Student: The target is a DUF2493 domain-containing protein from Eubacteriales: MIKRIIVAGSRDYNNYREAKKYIDFCISRIKEIYTLVFLSGGCKGADFLGEKYAAENNFPIEKFPADWKKYGRSAGARRNREMANLCDYVICFWDGKSRGTKLIIDYAIKIGKPIKIKFV

The starting nanobody, numbered sequentially, is: QVQLVESGGGLVQAGDSLTLSCAASGRIFRTYLLGWFRQHPGKEREFVASILWSGGSTYYADSVKGRFTISRDDVKNMVYLQMNSLKPEDTAVYYCAARDLLRSRKFGTEYDYWGQGTQVTVSS

Co-folded model of the target and the binder:
């Protein structure tokens, strides 16, 4: 059975050693049960750390680019909601300030998606 | 570890207001999601409202939106449910619950800590 994981968070979060340790912790049980696929919005920071983690551990990556031409300023939020609707699990690295990350957290909780949050 | 104790339940008339309190003993971390659930006789528990400790974002079931307000006091480690315009269908046992979004090894939606419940009865 395939389970889809979002790794998201602050765009200025680049501590891969810390991120790897926490992602390992979050998926340690479910990786033994399920085939895992990582979803990415393609942004810098936490998105990239999730992509790097997936690549290093041979997990498939599905990318979700924002359609800035069609939706303008709302494109990122629309793409993040699309990803959250499709995902099974959310892992967030949040500085406690990023509005974009807060919106992902709030939406995931609202629609009942399992979510883990590490403050960075 | 956190322990949760509800209070403030009772018998009220339709249209009345009531405030439930939940005292949390132990440390509440920034990543805790605290909430209220209710259980009608013979039914499963249903979500009522929750609050994310960091930032105070609140979430409500549609059936209570606009009538109920969840809030917190992070000095006293209290969570409140203000229930206005009560209806007979709000009659239930109300439970306070908490979930640690950082440290739990479960990757699910289940709450980790539960109170004993407090009865709310709304008569016609």
């Amino acid at each position: 059975m395939i389970k889809r994981i979002i790794v998201a968070g602050s765009r200025d979060y680049n501590n891969y050693r810390e991120a790897k340790k926490y992602i390992d912790f979050c998926i340690s049980r479910i990786k033994e049960i399920y085939t895992l696929v990582f979803l990415s919005g393609g942004c810098k920071g936490a998105d990239f750390l999730g992509e790097k983690y997936a690549a290093e551990n041979n997990f498939p990556i599905e990318k979700f680019p924002a359609d800035w031409k069609k939706y303008g300023r709302s494109a990122g939020a629309r793409r993040n909601r699309e990803m959250a609707n499709l995902c099974d699990y959310v892992i967030c690295f949040w500085d406690g300030k990023s509005r974009g990350t807060k919106l992902i957290i709030d939406y995931a909780i609202k629609i009942g998606k399992p979510i883990k949050i590490k403050f960075v | 570890q956190v322990q949760l104790v509800e209070s403030g339940g009772g018998l009220v008339q339709a249209g009345d207001s009531l405030t439930l309190s939940c005292a949390a003993s132990g440390r509440i971390f920034r990543t805790y999601l605290l909430g209220w659930f209710r259980q009608h006789p013979g039914k499963e528990r249903e979500f009522v409202a929750s609050i994310l400790w960091s930032g105070g974002s609140t979430y409500y079931a549609d059936s209570v939106k606009g009538r109920f307000t969840i809030s917190r006091d992070d000095v006293k480690n209290m969570v409140y449910l203000q229930m206005n315009s009560l209806k007979p269908e709000d009659t239930a046992v109300y439970y306070c619950a908490a979930r640690d979004l950082l440290r739990s090894r479960k990757f699910g939606t289940e709450y980790d800590y539960w109170g004993q419940g407090t009865q709310v009865t709304v008569s016609s």

Tutor: Every structure and outcome here is a computed prediction, with no experiment behind it.

Student: What does S104K do in the binder's CDR3?

Tutor: It is predicted to be very harmful. The backbone of Ser104 hydrogen-bonds to target Lys116, but the variant has no reliable pose. A long, positive side chain may sit badly near that lysine and target Arg29. The starting design remains the parent.

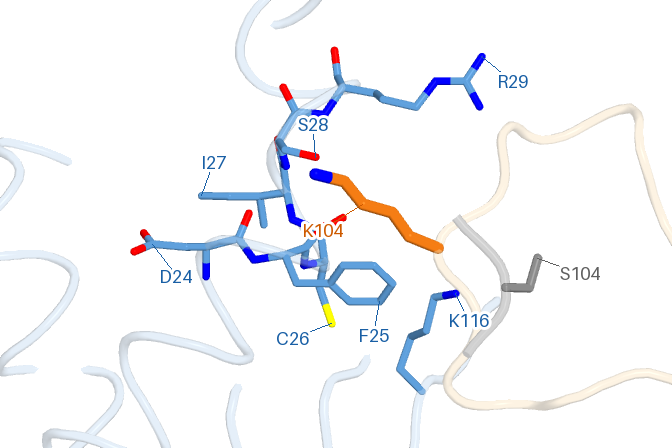
S104K laid onto the parent's pose near target Phe25, Arg29 and Lys116, with the old side chain gray, the new one orange and target residues blue. Here and below, any dashes link polar atoms that lie close in one sampled model; the text follows the consensus of the predictions, so the two can differ.

Student: How about R99G, in the same loop?

Tutor: Expect a much weaker binder. Arg99 only grazes target Ile115, so lost contact hardly explains why the variant finds no convincing placement. Perhaps glycine loosens the base of CDR3. The arginine stays.

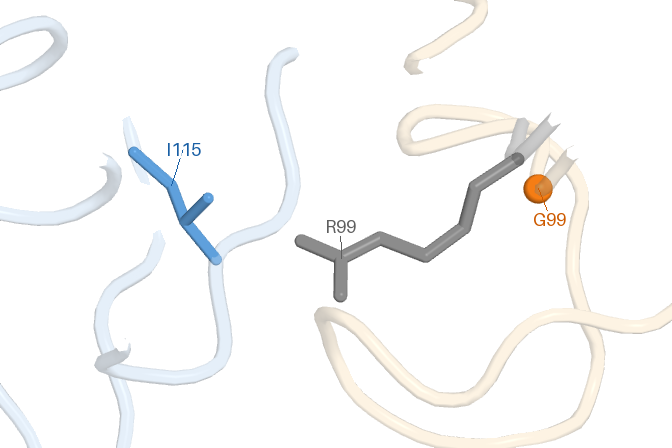
R99G beside target Ile115.

Student: And Y59H together with T109Q?

Tutor: The pair is predicted to be very harmful and is dropped. In CDR2, Tyr59 hydrogen-bonds to target Asp106 and rests against it and Ile109, both on a helix. In CDR3, Thr109 lies on target Pro114. Histidine may fall short and glutamine may fit poorly, but no trustworthy pose emerges, and neither swap can be singled out.

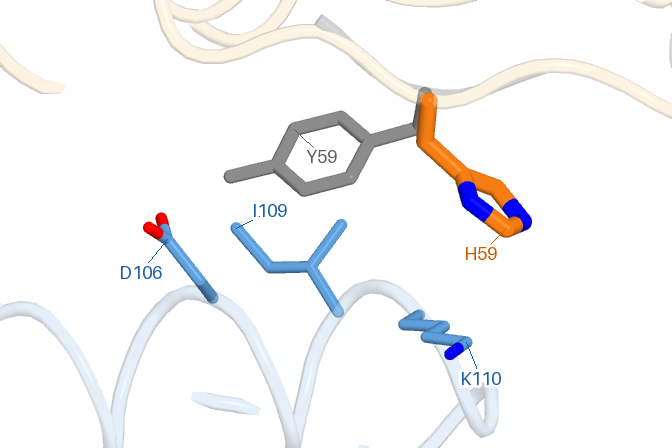
Y59H laid onto the parent's pose, with target Asp106, Ile109 and Lys110.

Student: What happens with L33P, at the end of CDR1?

Tutor: This variant is expected to bind far more weakly, so Leu33 stays. The leucine makes hydrophobic contact with target Ile109, whereas the proline version cannot be placed with confidence. Proline lacks a backbone NH and restricts the chain, so it may disturb the fold too.

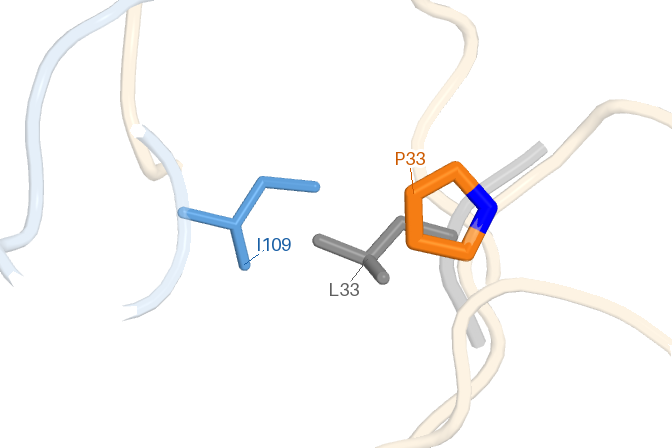
L33P next to target Ile109.

Student: The next step combines S57Y and L102Y.

Tutor: That gives what is expected to be a stronger binder, and it becomes the parent. In CDR3, Tyr102 keeps the leucine's backbone hydrogen bond to target Tyr22 and its packing against Tyr22 and Lys118. It also reaches target Ile117 and hydrogen-bonds to Lys118, as suits a ring with a polar tip. In CDR2, Tyr57 leans on target Lys102 but gives up the serine's hydrogen bonds to Lys102 and Asp106. Tyr102 looks the likelier benefit, though this step does not separate them.

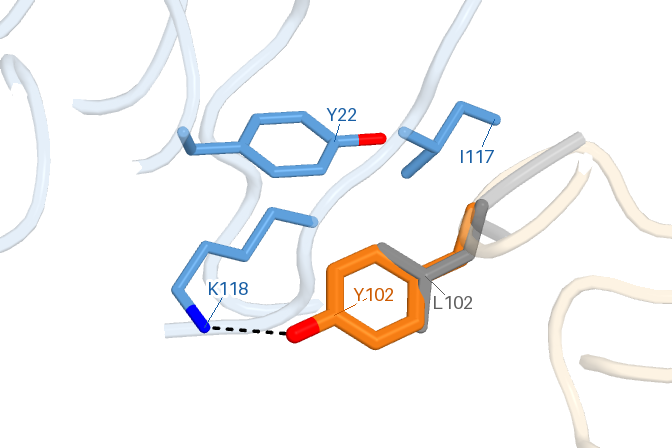
L102Y among target Tyr22, Ile117 and Lys118.

Student: How does S104K fare on this parent?

Tutor: Again it is predicted to be very harmful, and it is discarded. Ser104 still holds target Lys116 through its backbone, and the lysine variant again has no dependable pose.

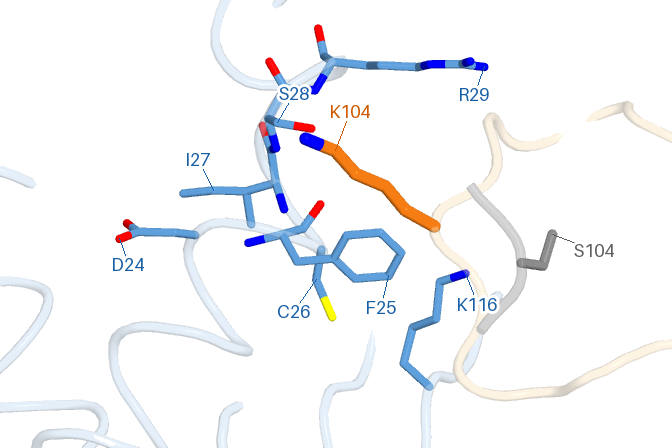
S104K laid onto the parent's pose, near target Phe25, Arg29 and Lys116.

Student: What about Y57S, restoring the serine, along with R105K?

Tutor: Together they are predicted to be helpful, and both carry forward. Ser57 regains its hydrogen bonds to target Lys102 and Asp106, suggesting that a small hydroxyl group suits this charged patch better than a bulky ring. Lys105 in CDR3, like the arginine before it, puts a positive charge near target Arg29. The serine is the more plausible cause, but it is not isolated.

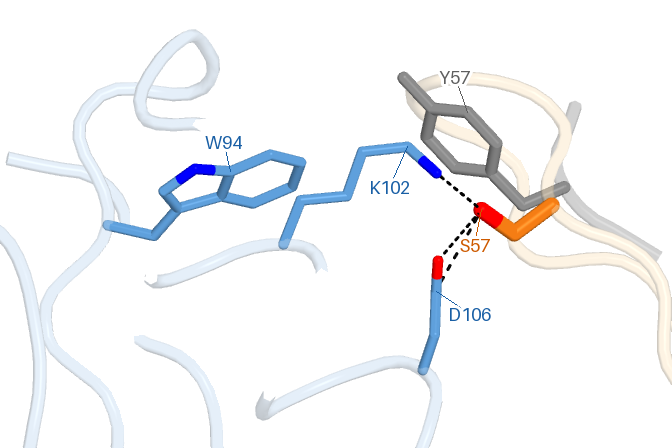
Y57S with target Trp94, Lys102 and Asp106.

Student: Then Y102H with R103G?

Tutor: A far weaker binder is expected, so the parent stands. His102 still touches target Tyr22, Ile117 and Lys118, but the hydrogen bonds to Tyr22 and Lys118 disappear. Binder position 103 only brushes target Phe25 either way. The backbone bond to target Lys116 passes from Ser104 to Lys105, and binder Phe107 picks up target Ile30, hinting that the loop shifts. Either the smaller ring or the flexible glycine could be responsible.

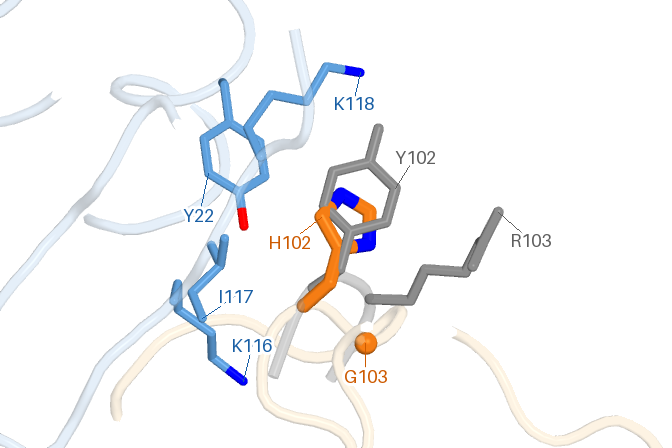
Y102H and R103G near target Tyr22, Lys116, Ile117 and Lys118.

Student: And S104K, now with Tyr102, Ser57 and Lys105 in place?

Tutor: It is predicted to be harmful, though less severely than before. Lys104 keeps the backbone hydrogen bond to target Lys116, so the contacts don't explain the loss. Crowding or charge repulsion would fit each of the lysine variants. Ser104 is retained.

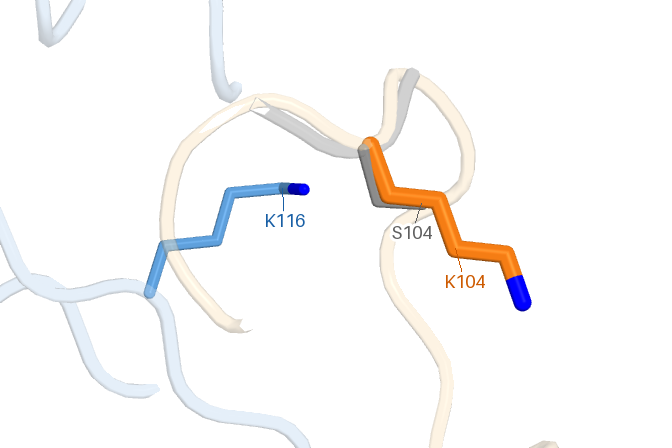
S104K beside target Lys116.

Student: What does S54L do in CDR2?

Tutor: This swap is predicted to be helpful and joins the parent. Ser54 touches only target Phe119, while leucine extends to Trp94 and Gly96 as well. A larger nonpolar side chain probably covers this aromatic patch better. Elsewhere, binder Thr31 leaves Phe119, and Lys105 is no longer so close to target Arg29.

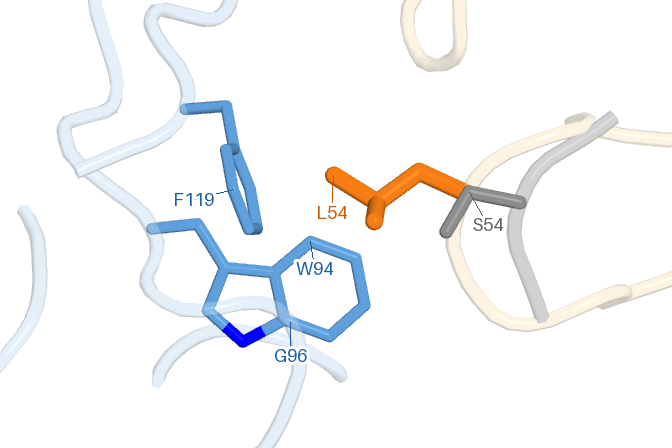
S54L against target Trp94, Gly96 and Phe119.

Student: How about L101I in CDR3?

Tutor: It is expected to make a much weaker binder and is not kept. Leu101 lies against target Ile115 and Ile117, pairing backbone to backbone with Ile117 on a strand. Isoleucine keeps its hold on Ile117 but loses Ile115. Other contacts shift too: binder Arg30 leaves target Phe119, Thr31 moves from Ile117 to Phe119, and Leu54 loses Gly96. Branching nearer the backbone seems to spoil the fit, even at the same size.

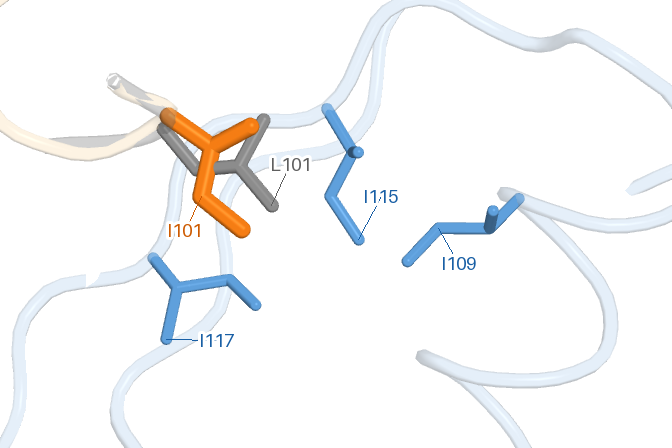
L101I with target Ile109, Ile115 and Ile117.

Student: What about G55K and Y59R, both in CDR2?

Tutor: The prediction is that they are very harmful, and neither is kept. Gly55 hardly touches target Trp94, while Lys55 lies against the like-charged target Lys102. Arg59 abandons the tyrosine's hold on target Asp106 and lies along Ile109, Lys110 and Gly112. Despite some new packing elsewhere, binder Ser57 loses its bond to Lys102, Leu54 loses Gly96, and Leu101 stops packing against Ile117. Extra positive charge among target lysines may be the trouble, from either swap or both.

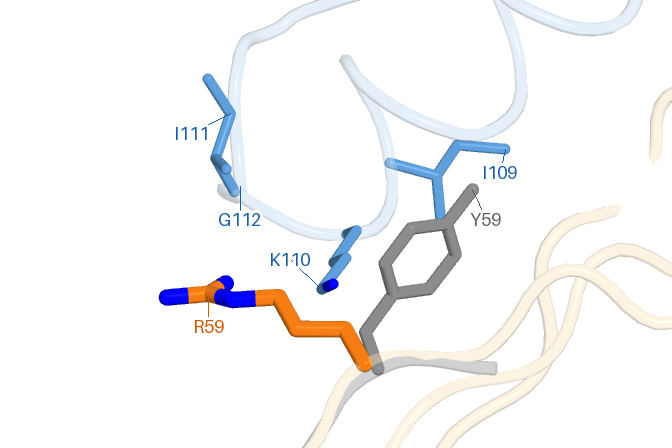
Y59R, with the parent laid onto the new pose, near target Ile109, Lys110 and Gly112.

Student: And G55D paired with Y102F?

Tutor: Here too a far weaker binder is expected, leaving the parent unchanged. Asp55 forms a salt bridge with target Lys102, yet the pair still loses. Phe102 keeps the backbone bond to target Tyr22 and packs against Tyr22, Ile117 and Lys118, but without a hydroxyl it loses the hydrogen bond to Lys118. Binder Arg30, Thr31 and Leu54 shed contacts as well. The missing hydroxyl may matter, or position 55 may need glycine's backbone freedom.

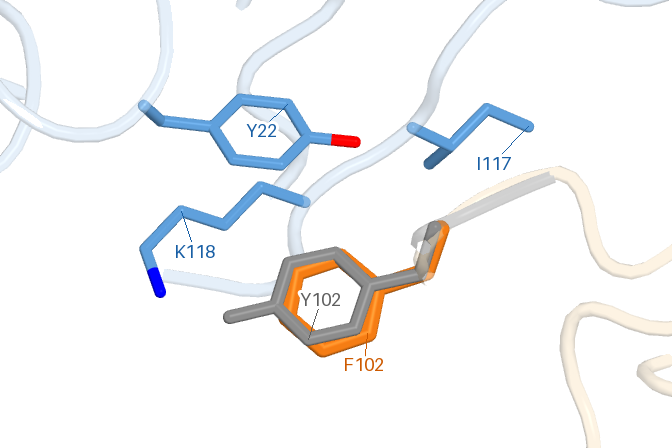
Y102F among target Tyr22, Ile117 and Lys118.

Student: What do R30K and T31V do in CDR1?

Tutor: They are predicted to be harmless, with no clear gain, so the parent stays. Lys30 rests on target Phe119 as arginine does, and Val31 meets target Ile117 as threonine does. Binder Leu33 gains target Ile109, while Leu101 and Phe107 lose packing against Ile117 and Val90, respectively. Similar shapes seem to do the same job here.

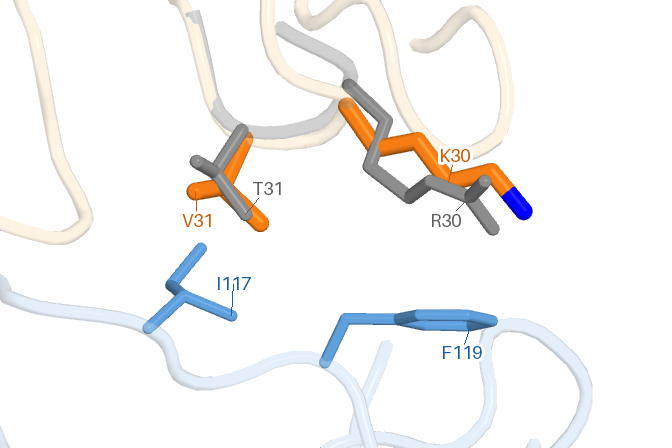
R30K and T31V with target Ile117 and Phe119.

Student: And K105R?

Tutor: It is predicted to be neutral, and Lys105 stays. Both side chains only skim target Arg29. This supports the idea that restoring Ser57 drove the gain when it came with R105K, although the parent has changed since.

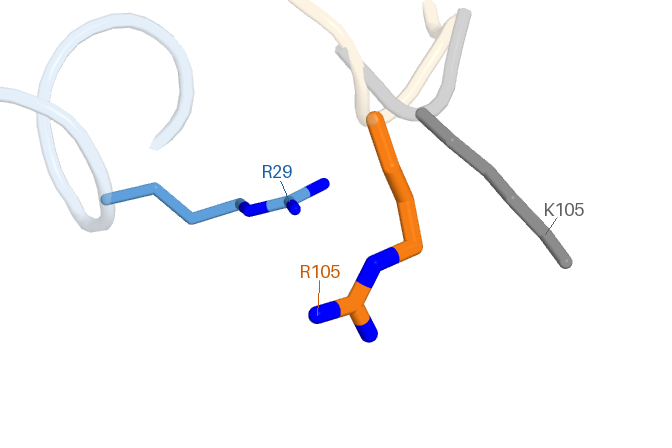
K105R near target Arg29.

Student: Which design comes out best overall?

Tutor: The one carrying S54L, L102Y and R105K. It has a confidently modelled interface and is expected to be a much stronger binder than the start.

Its sequence is: QVQLVESGGGLVQAGDSLTLSCAASGRIFRTYLLGWFRQHPGKEREFVASILWLGGSTYYADSVKGRFTISRDDVKNMVYLQMNSLKPEDTAVYYCAARDLYRSKKFGTEYDYWGQGTQVTVSS

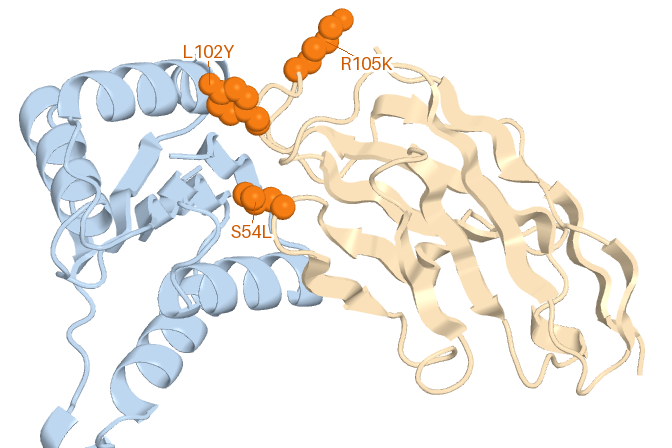
The final complex, with the target pale blue, the binder pale orange and the side chains that differ from the start as orange spheres.

Student: So what does this target want from a binder?

Tutor: The predictions favor a CDR3 lying along the target strand from Ile115 to Lys118. Binder position 101 prefers leucine to isoleucine. Tyrosine suits 102, offering a ring for target Tyr22 and a hydroxyl for Lys118, and a small serine suits 104, beside Lys116. Binder Phe107, though never varied, fills a largely hydrophobic site that includes target Cys26, Tyr89, Ile91 and Pro114.

In CDR2, they favor leucine at 54 against target Trp94 and Phe119, with Ser57 and Tyr59 hydrogen-bonding to the helix that carries Lys102 and Asp106. Binder positions 30, 31 and 105 tolerate the conservative swaps tried.

They argue against lysine at binder position 104, glycine at 99 and proline at 33. Replacing Gly55, Tyr59 or Tyr102 also looks risky, though those losses all come from paired swaps.